The target is a 2Fe-2S iron-sulfur cluster binding domain-containing protein from Cytophagales.

Target sequence: MSIHRANITVTVLYEGREHVLRTYTHEYRSLMALIYDKLYVVNFGDCKGIGRCGTCHVRLPEDAEETLLIRSGNEPNTLGKMTGVLPTSRLSCHMPIDERLHALRVEIMQDEEPGLY

Starting nanobody, numbered sequentially along its chain: QVQLVESGGGLVQPGGSLRLSCAASRSISDSYAVGWYRQAPGKERESVASHPYYSSPKYADSVKGRFTISRDNAKNTVYLQMNSLKPEDTAVYYCTTVSRRTFKTSWGQGTQVTVSS

Folding the sequences together gives this model.
């Protein structure tokens, strides 16, 4: 299997502002890791050692590529226990950084606004 | 596609006030955020104020306490109240909306604000 390096840009919507994050395939394990390293989001990615993490919740645009909307592993179970989950919700820790993420725009979802869905 | 039209710009003396208006062609209540950017000659465009869909407005440090963003969802209008204006506030001011569905940003054509003694 050959490793293909491609430059990836993701725009993150947080606190009403756009944050353009630049990376490449294989630099970070997941979209969560990229956001955690580049952007200080309080309580984001609190998956360290607790096993069940909803703090990496992001929402994809309604026109996102269909394969990006497929949930994997325990993601459906974790999302199913949360409030504020939408059809395009994903856990960013389950989103590997590959070419499908290039130019993706995502919203960071925070627990403090549960009734706005 | 949201069309945005700014108005209310002009020439004002230092210490004066202006109120900018931005009329949207469709409901702004469907936006992730509405906001104002400005661009002075030879400088990059910068965020001045942002009003996220469900949280408090955010402001650039240079305008805090002097500028207030507001919106009237019934009139599909965004406002920027600018008080205690300084020559450094001279710029073209742009209204923006960010789609909650696609996260795409729409921009107005801009309105000139000139603060000169």
């Amino acid at each position: 299997m050959s490793i293909h390096r491609a430059n990836i840009t993701v725009t993150v919507l947080y606190e009403g502002r756009e944050h353009v994050l630049r990376t490449y395939t294989h630099e970070y394990r997941s979209l969560m890791a990229l956001i955690y390293d580049k952007l200080y989001v309080v309580n984001f990615g609190d998956c360290k050692g607790i096993g069940r993490c909803g703090t990496c919740h992001v929402r994809l645009p309604e026109d996102a590529e269909e394969t990006l909307l497929i949930r994997s592993g325990n993601e459906p179970n974790t999302l199913g226990k949360m409030t504020g989950v939408l059809p395009t919700s994903r856990l960013s820790c389950h989103m590997p950084i590959d070419e499908r993420l290039h130019a993706l725009r995502v919203e960071i979802m925070q627990d403090e606004e549960p009734g706005l869905y | 596609q949201v069309q945005l039209v700014e108005s209310g710009g002009g020439l004002v003396q230092p210490g004066g006030s202006l109120r900018l208006s931005c009329a949207a062609s469709r409901s702004i209540s469907d936006s992730y955020a509405v906001g104002w950017y400005r661009q002075a000659p030879g400088k990059e465009r910068e965020s001045v104020a942002s009003h996220p869909y469900y949280s408090s407005p955010k402001y650039a440090d240079s305008v805090k306490g002097r500028f207030t963003i507001s919106r009237d969802n019934a009139k599909n209008t965004v406002y920027l109240q600018m008080n205690s204006l300084k020559p450094e506030d001279t710029a073209v001011y742009y209204c923006t909306t960010v789609s909650r569905r696609t996260f795409k940003t729409s921009w107005g054509q801009g309105t000139q604000v000139t603060v000169s003694s």

Every structure and binding effect described here is predicted by computation rather than measured.

## Variant 1

Q: The starting nanobody is the first template. What does R100->G in its CDR3 do?

A: Computed binding stays about level, and the template is kept. Glycine removes a positive charge and loosens the backbone, but neither design has a reliable placement on the target, so there are no contacts to compare.

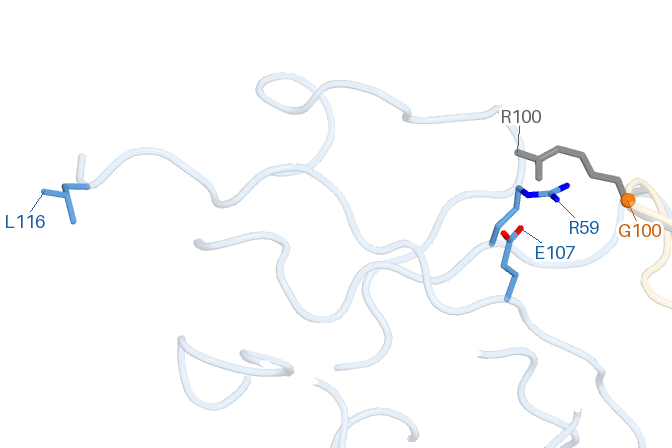
R100->G near target R59, E107 and L116, with the old side chain gray, the new one orange and target residues blue. These views use one predicted model apiece and draw its polar contacts as dashes; some don't hold up in repeat predictions, and the text doesn't count them.

## Variant 2

Q: How does A33->P in CDR1 fare?

A: Computed binding goes down. Proline restricts the backbone and removes a hydrogen-bond donor, but with both designs uncertainly placed, no contact explains the loss.

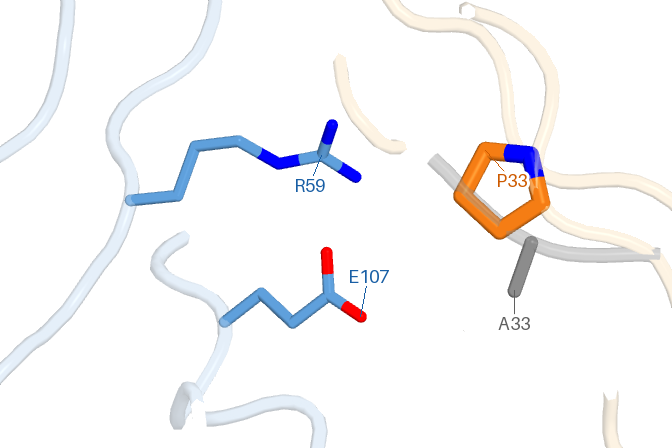
A33->P near target R59 and E107, with the old binder overlaid on the new pose.

## Variant 3

Q: What follows from Y32->L in CDR1?

A: Computed binding goes up, and this variant becomes the template. The nanobody now takes a well-defined position, with its L32 against target E107. Leucine may fit the carbon stretch of that glutamate better than the bulkier tyrosine does.

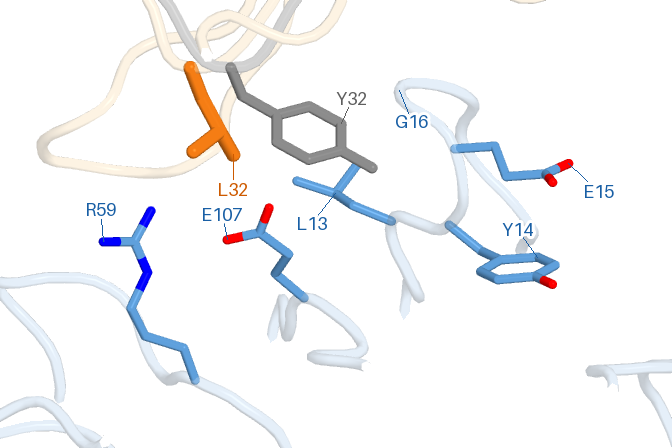
Y32->L with target L13, R59 and E107.

## Variant 4

Q: What happens with P52->V + R100->Y, in CDR2 and CDR3?

A: The pair lowers computed binding. In the template, P52 rests on target E15, while R100 lies near the similarly charged target R59. Removing that repulsion might seem helpful, yet the placement becomes uncertain. Losing proline's rigidity could outweigh any relief, though neither edit is tested alone.

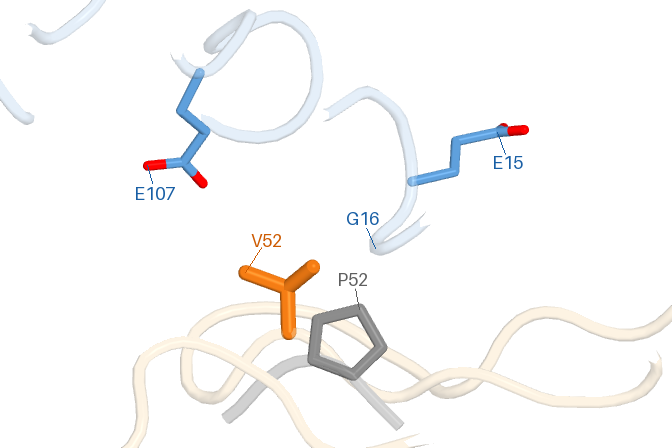
P52->V beside target E15, G16 and E107.

## Variant 5

Q: How does CDR3 respond to V98->L + F103->T?

A: Computed binding falls sharply. Binder V98 only grazes target L13, but binder F103 lies against target L13, R59, L60, P61, R105, V106 and E107, and its backbone hydrogen-bonds to R105. Small, polar threonine probably cannot fill that site, although either edit could explain why the variant has no dependable pose.

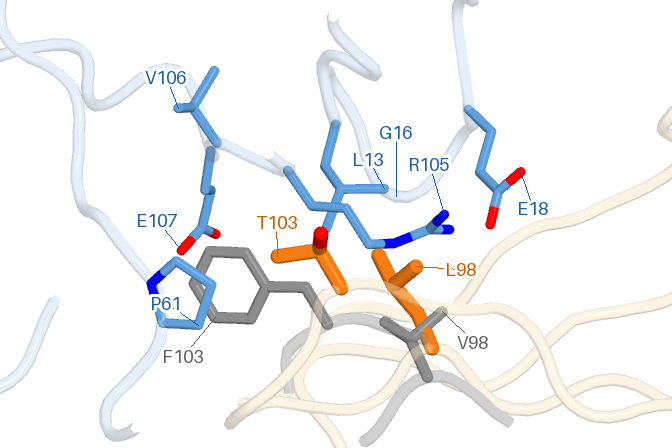
V98->L + F103->T overlaid on the template's pose, near target L13, P61 and R105.

## Variant 6

Q: What comes of L32->F + F103->V, in CDR1 and CDR3?

A: Computed binding drops. A ring replaces the leucine beside target E107, while short valine replaces the ring spanning target L13, P61 and R105. The docking becomes unclear, perhaps from excess bulk at one site or too little reach at the other.

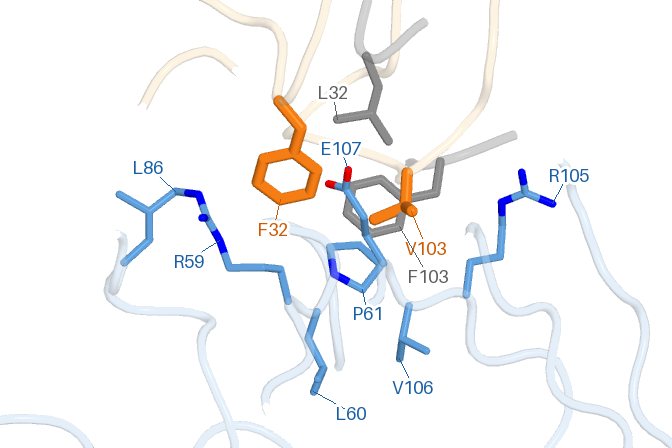
L32->F + F103->V among target R59, P61, R105 and E107.

## Variant 7

Q: And L32->V + P52->L, in CDR1 and CDR2?

A: Computed binding goes far down, and the nanobody has no settled position. Valine may be too short to preserve the contact with target E107, and leucine gives up the compact proline ring next to target E15.

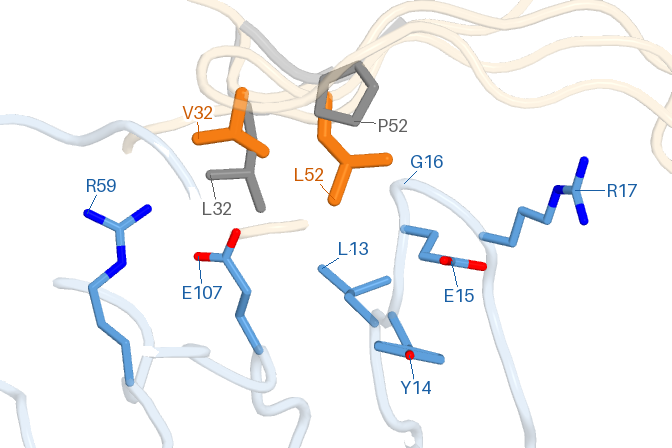
L32->V + P52->L superimposed on the template's pose, with target E15, G16 and E107.

## Variant 8

Q: What is the effect of S55->F + R101->N, in CDR2 and CDR3?

A: Computed binding declines. Binder S55 has no lasting contact, and binder R101 hydrogen-bonds to target E62 and D63, backbone to backbone. Asparagine could in principle keep those bonds, so the contacts do not explain why the pose becomes unreliable.

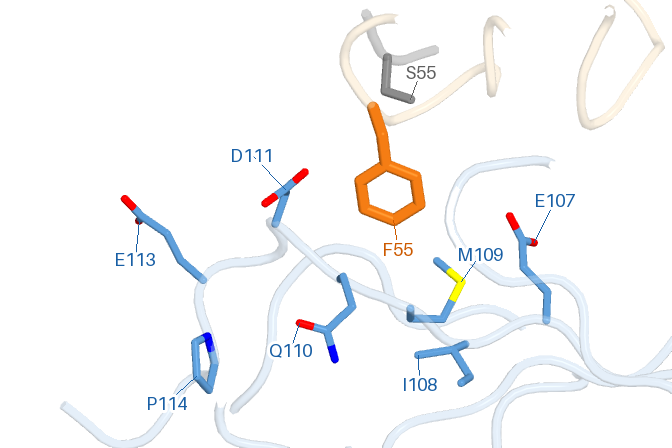
S55->F near target M109, Q110 and E113.

## Variant 9

Q: Suppose the template takes L32->Y + F103->W, in CDR1 and CDR3?

A: Computed binding goes down, and no clear docking remains. Tyrosine reverses the earlier helpful edit beside target E107, making it a likely contributor. Tryptophan may also crowd the site around target P61 and R105, but this pair cannot establish that.

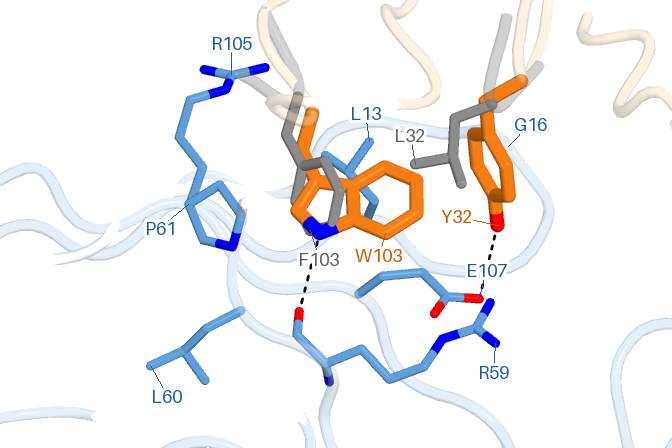
L32->Y + F103->W with target L13, P61, R105 and E107.

## Variant 10

Q: What results from K58->Y + V98->I, in CDR2 and CDR3?

A: Computed binding rises sharply, and both edits enter the template. Binder Y58 lies against target E15 and R17, where lysine reached only E15, and binder I98 turns a glancing touch on target L13 into real packing. Fuller surface contact at either site plausibly helps.

Elsewhere, binder A33 and R101 gain packing against target G16 and E62, respectively. Binder S47 and Y59 lose contacts with target R17, and binder S50 loses its hydrogen bond to the target G16 backbone.

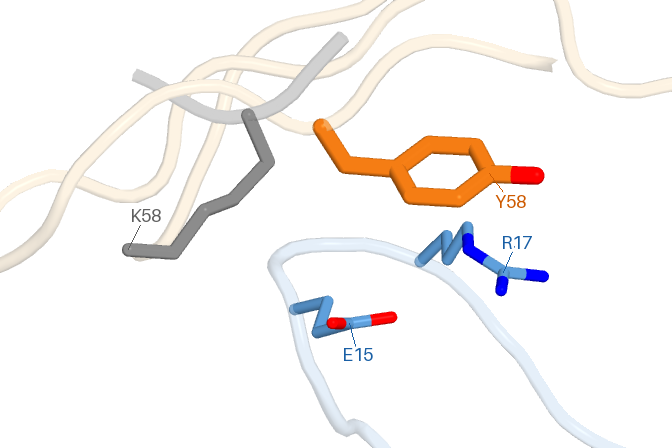
K58->Y beside target E15 and R17.

## Variant 11

Q: How does P52->Y + I98->N, in CDR2 and CDR3, compare?

A: Computed binding drops steeply. Binder P52 sits against target E15 and G16, where tyrosine may be too large, and polar asparagine is a poor substitute for isoleucine against hydrophobic target L13. Either could account for the loss of a defined pose.

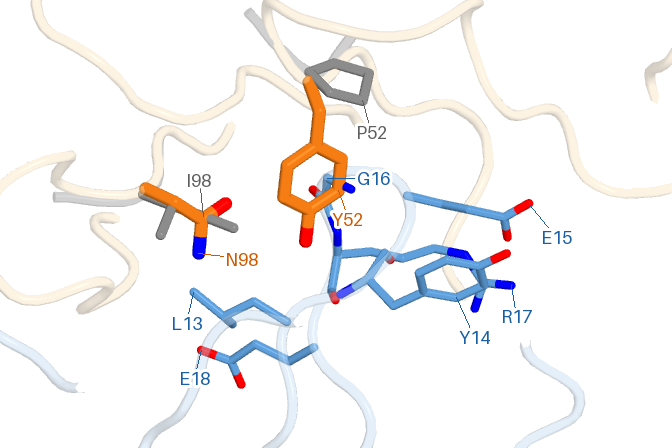
P52->Y + I98->N overlaid on the template's pose, near target L13, E15 and G16.

## Variant 12

Q: What does Y53->W + Y58->G do within CDR2?

A: It sends computed binding far down and leaves the placement uncertain. Binder Y53 has no consistent partner, whereas glycine at 58 removes the ring covering target E15 and R17. That is the more obvious cost, though tryptophan could also disturb the loop.

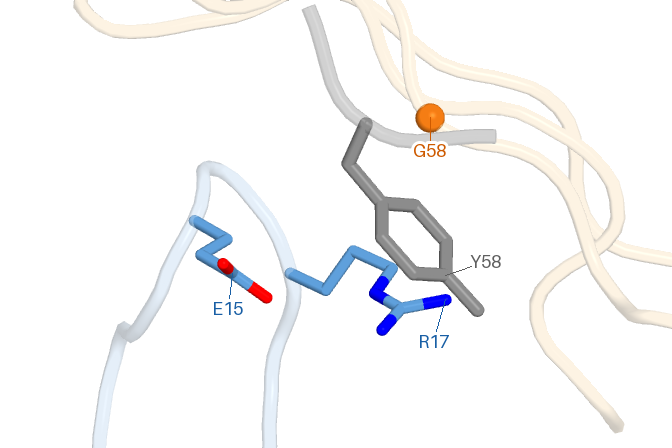
Y58->G next to target E15 and R17.

## Variant 13

Q: What if CDR3 carries F103->S + T105->I?

A: Computed binding falls a long way, with no trustworthy pose left. Serine probably cannot replace the broad packing of binder F103. Isoleucine also lacks the hydroxyl with which binder T105 can hydrogen-bond to target E18.

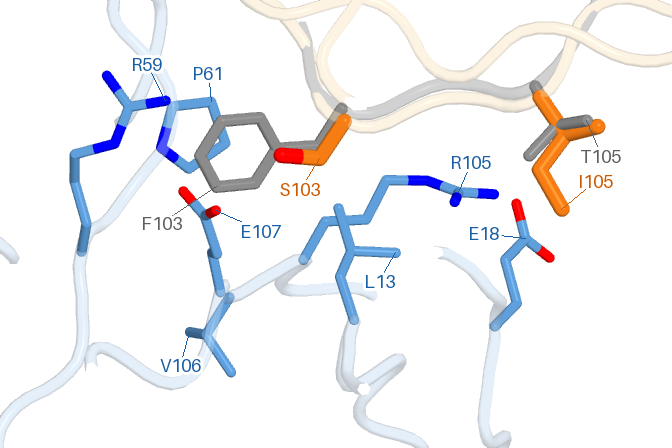
F103->S + T105->I laid over the template's pose, with target E18, P61 and R105.

## Variant 14

Q: Where does L32->M + T102->E, in CDR1 and CDR3, lead?

A: Computed binding goes down heavily, and the docking is unresolved. Methionine puts a more flexible chain beside target E107. Binder T102 only brushes target P61, D63 and R105, but a glutamate there might be repelled by D63. The two effects cannot be separated.

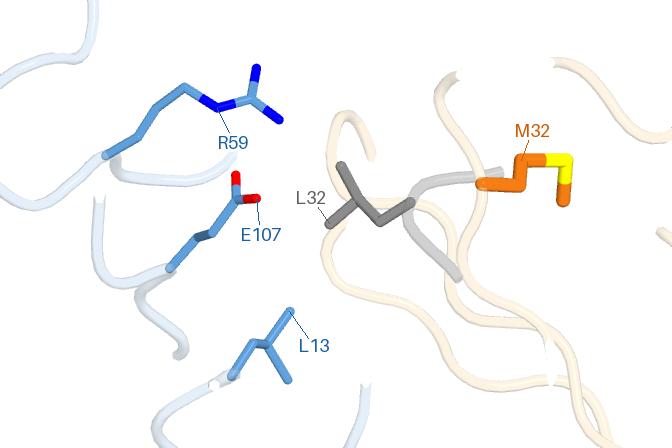
L32->M superimposed on the template's pose, near target L13, R59 and E107.

## Variant 15

Q: How does Y58->S + T102->S, in CDR2 and CDR3, turn out?

A: Computed binding decreases. Binder S102 keeps threonine's light contacts, while S58 trades packing against target E15 and R17 for hydrogen bonds to R17. Binder S47 and S50 also gain hydrogen bonds, but binder A33 and P52 lose packing against target G16, as does binder R101 against target E62. The added bonds apparently do not repay the lost packing.

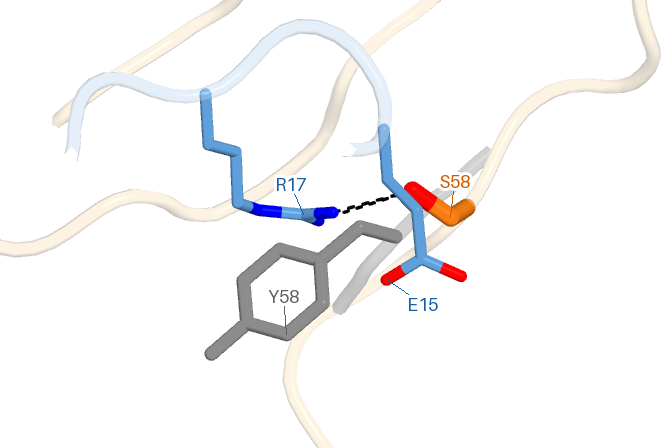
Y58->S with target E15 and R17.

## Variant 16

Q: What about L32->I + Y54->K, in CDR1 and CDR2?

A: Computed binding moves down. Binder I32 still meets target E107, and position 54 has no stable contact before or after. Binder S50 shifts its hydrogen bond from the backbone of target E15 to that of G16, binder Y58 leaves target E15, and binder R100 gains a backbone bond to target R59. These mixed changes offer no clear cause.

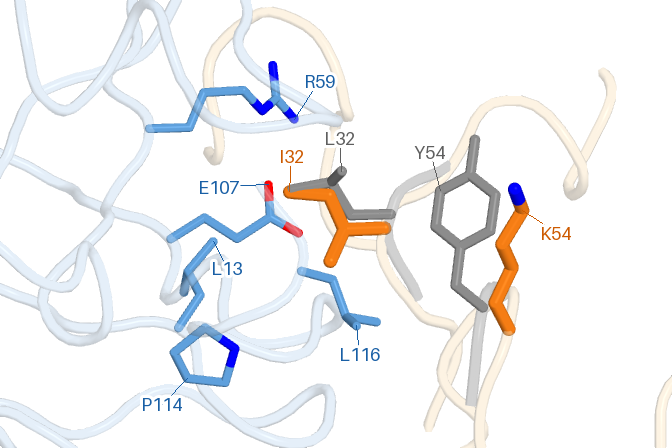
L32->I + Y54->K near target E107, P114 and L116.

## Variant 17

Q: What does S50->R in CDR2 bring?

A: Computed binding plunges. Binder S50 nestles against target G16 and hydrogen-bonds to the target E15 backbone. Although E15 is acidic, arginine probably has no room so close to the main chain, and the variant finds no convincing position.

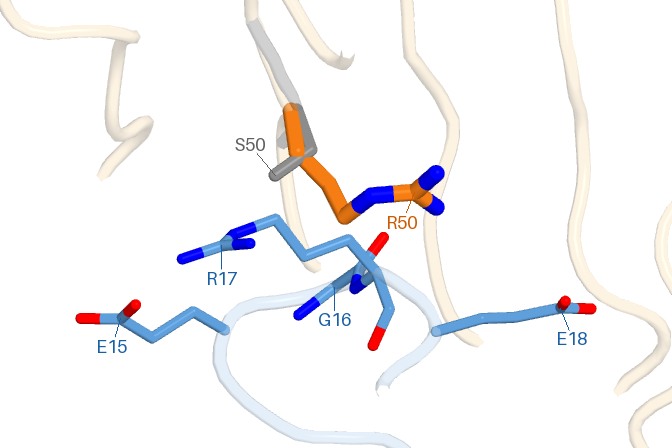
S50->R overlaid on the template's pose, beside target E15, G16 and R17.

## Variant 18

Q: What happens with S55->R + F103->L, in CDR2 and CDR3?

A: Computed binding goes up, making this the template. Binder R55 hydrogen-bonds to the target Q110 backbone, where serine had no regular contact. Binder L103 covers less than phenylalanine but retains target P61, R105, V106 and E107, along with the backbone bond to R105. Arginine's reach may help while leucine preserves enough packing, though neither edit is isolated.

Binder Y37, R100 and T105 also gain hydrogen bonds to target E18, R59 and R105, respectively, while binder K104 loses its packing against target R105.

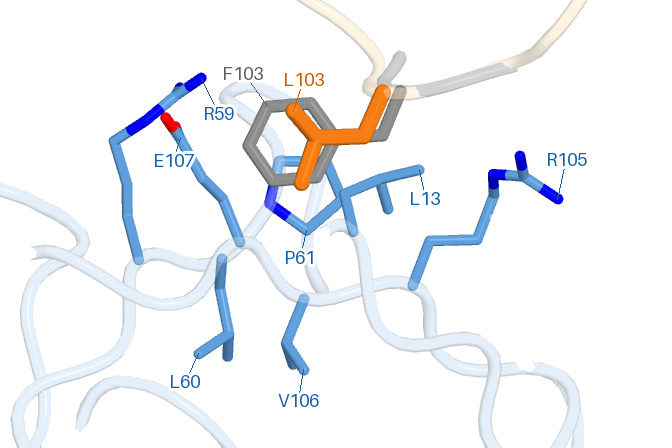
F103->L among target L13, P61, R105, V106 and E107.

## Variant 19

Q: What follows from S31->L + Y58->L, in CDR1 and CDR2?

A: Computed binding rises, and both edits are kept. Binder position 31 has no persistent contact in either form, while L58 rests on target E15 in place of tyrosine's contact with R17. Binder S47 gains a hydrogen bond to target R17, and binder Y54 now bonds to the target E15 backbone and lies against target Q110. The bonds from binder Y37 to target E18 and binder T105 to target R105 disappear. CDR2 may be seating better, but either edit could be responsible.

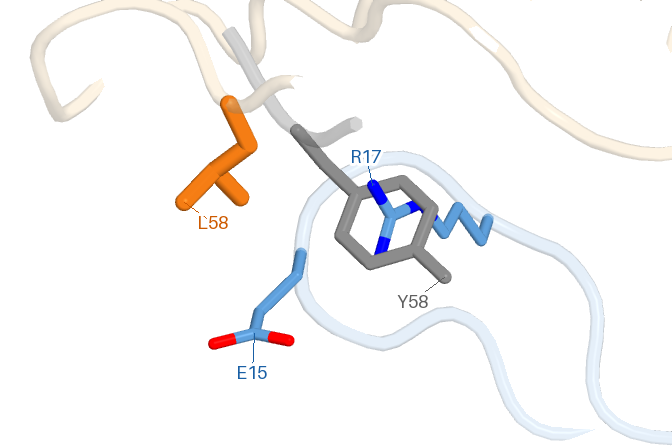
Y58->L beside target E15 and R17.

## What the target wants

Variant 19 is the best design overall, with computed binding far above the start. It carries S31->L + Y32->L + S55->R + K58->L + V98->I + F103->L.

Final sequence: QVQLVESGGGLVQPGGSLRLSCAASRSISDLLAVGWYRQAPGKERESVASHPYYRSPLYADSVKGRFTISRDNAKNTVYLQMNSLKPEDTAVYYCTTISRRTLKTSWGQGTQVTVSS

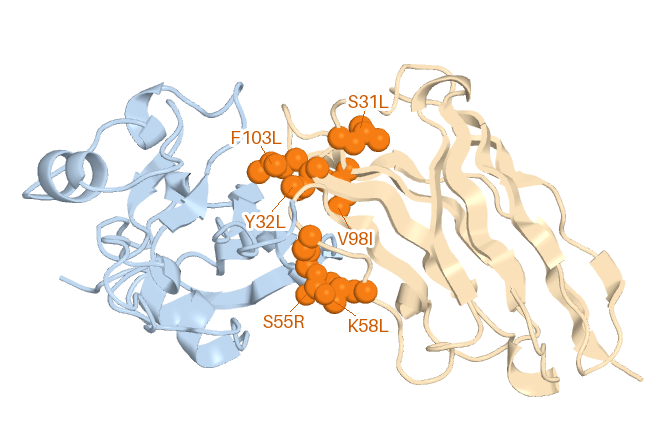
The final complex, with the target pale blue, the binder pale orange and side chains that differ from the start as orange spheres.

The predictions favor well-sized hydrophobic side chains, even beside charged target residues. In the final design, binder L32 meets target E107, binder I98 covers target L13 and G16, and binder L103 lies among target L13, P61, R105, V106 and E107. Phenylalanine also serves at binder 103, and leucine or tyrosine at binder 58, near target E15 and R17. Of the retained edits, only Y32->L is shown to help by itself.

Around this packing, the predictions favor keeping binder A33, S50 and P52 compact against target E15 and G16. Polar contacts complete the interface: binder S47, Y54 and T105 hydrogen-bond to target R17, E15 and E18, respectively, and the backbones of binder R100 and R101 bond to target R59 and E62. A long, positive side chain suits binder 55, where arginine ends up in a salt bridge with target E113.

The clearest things to avoid in the binder are arginine at 50 and proline at 33. Paired edits also argue, less directly, against replacing L32 or P52, putting very small residues at 58, or placing small or polar ones at 103 and asparagine at 98. Extra hydrogen bonds do not assure better computed binding when packing is lost with them.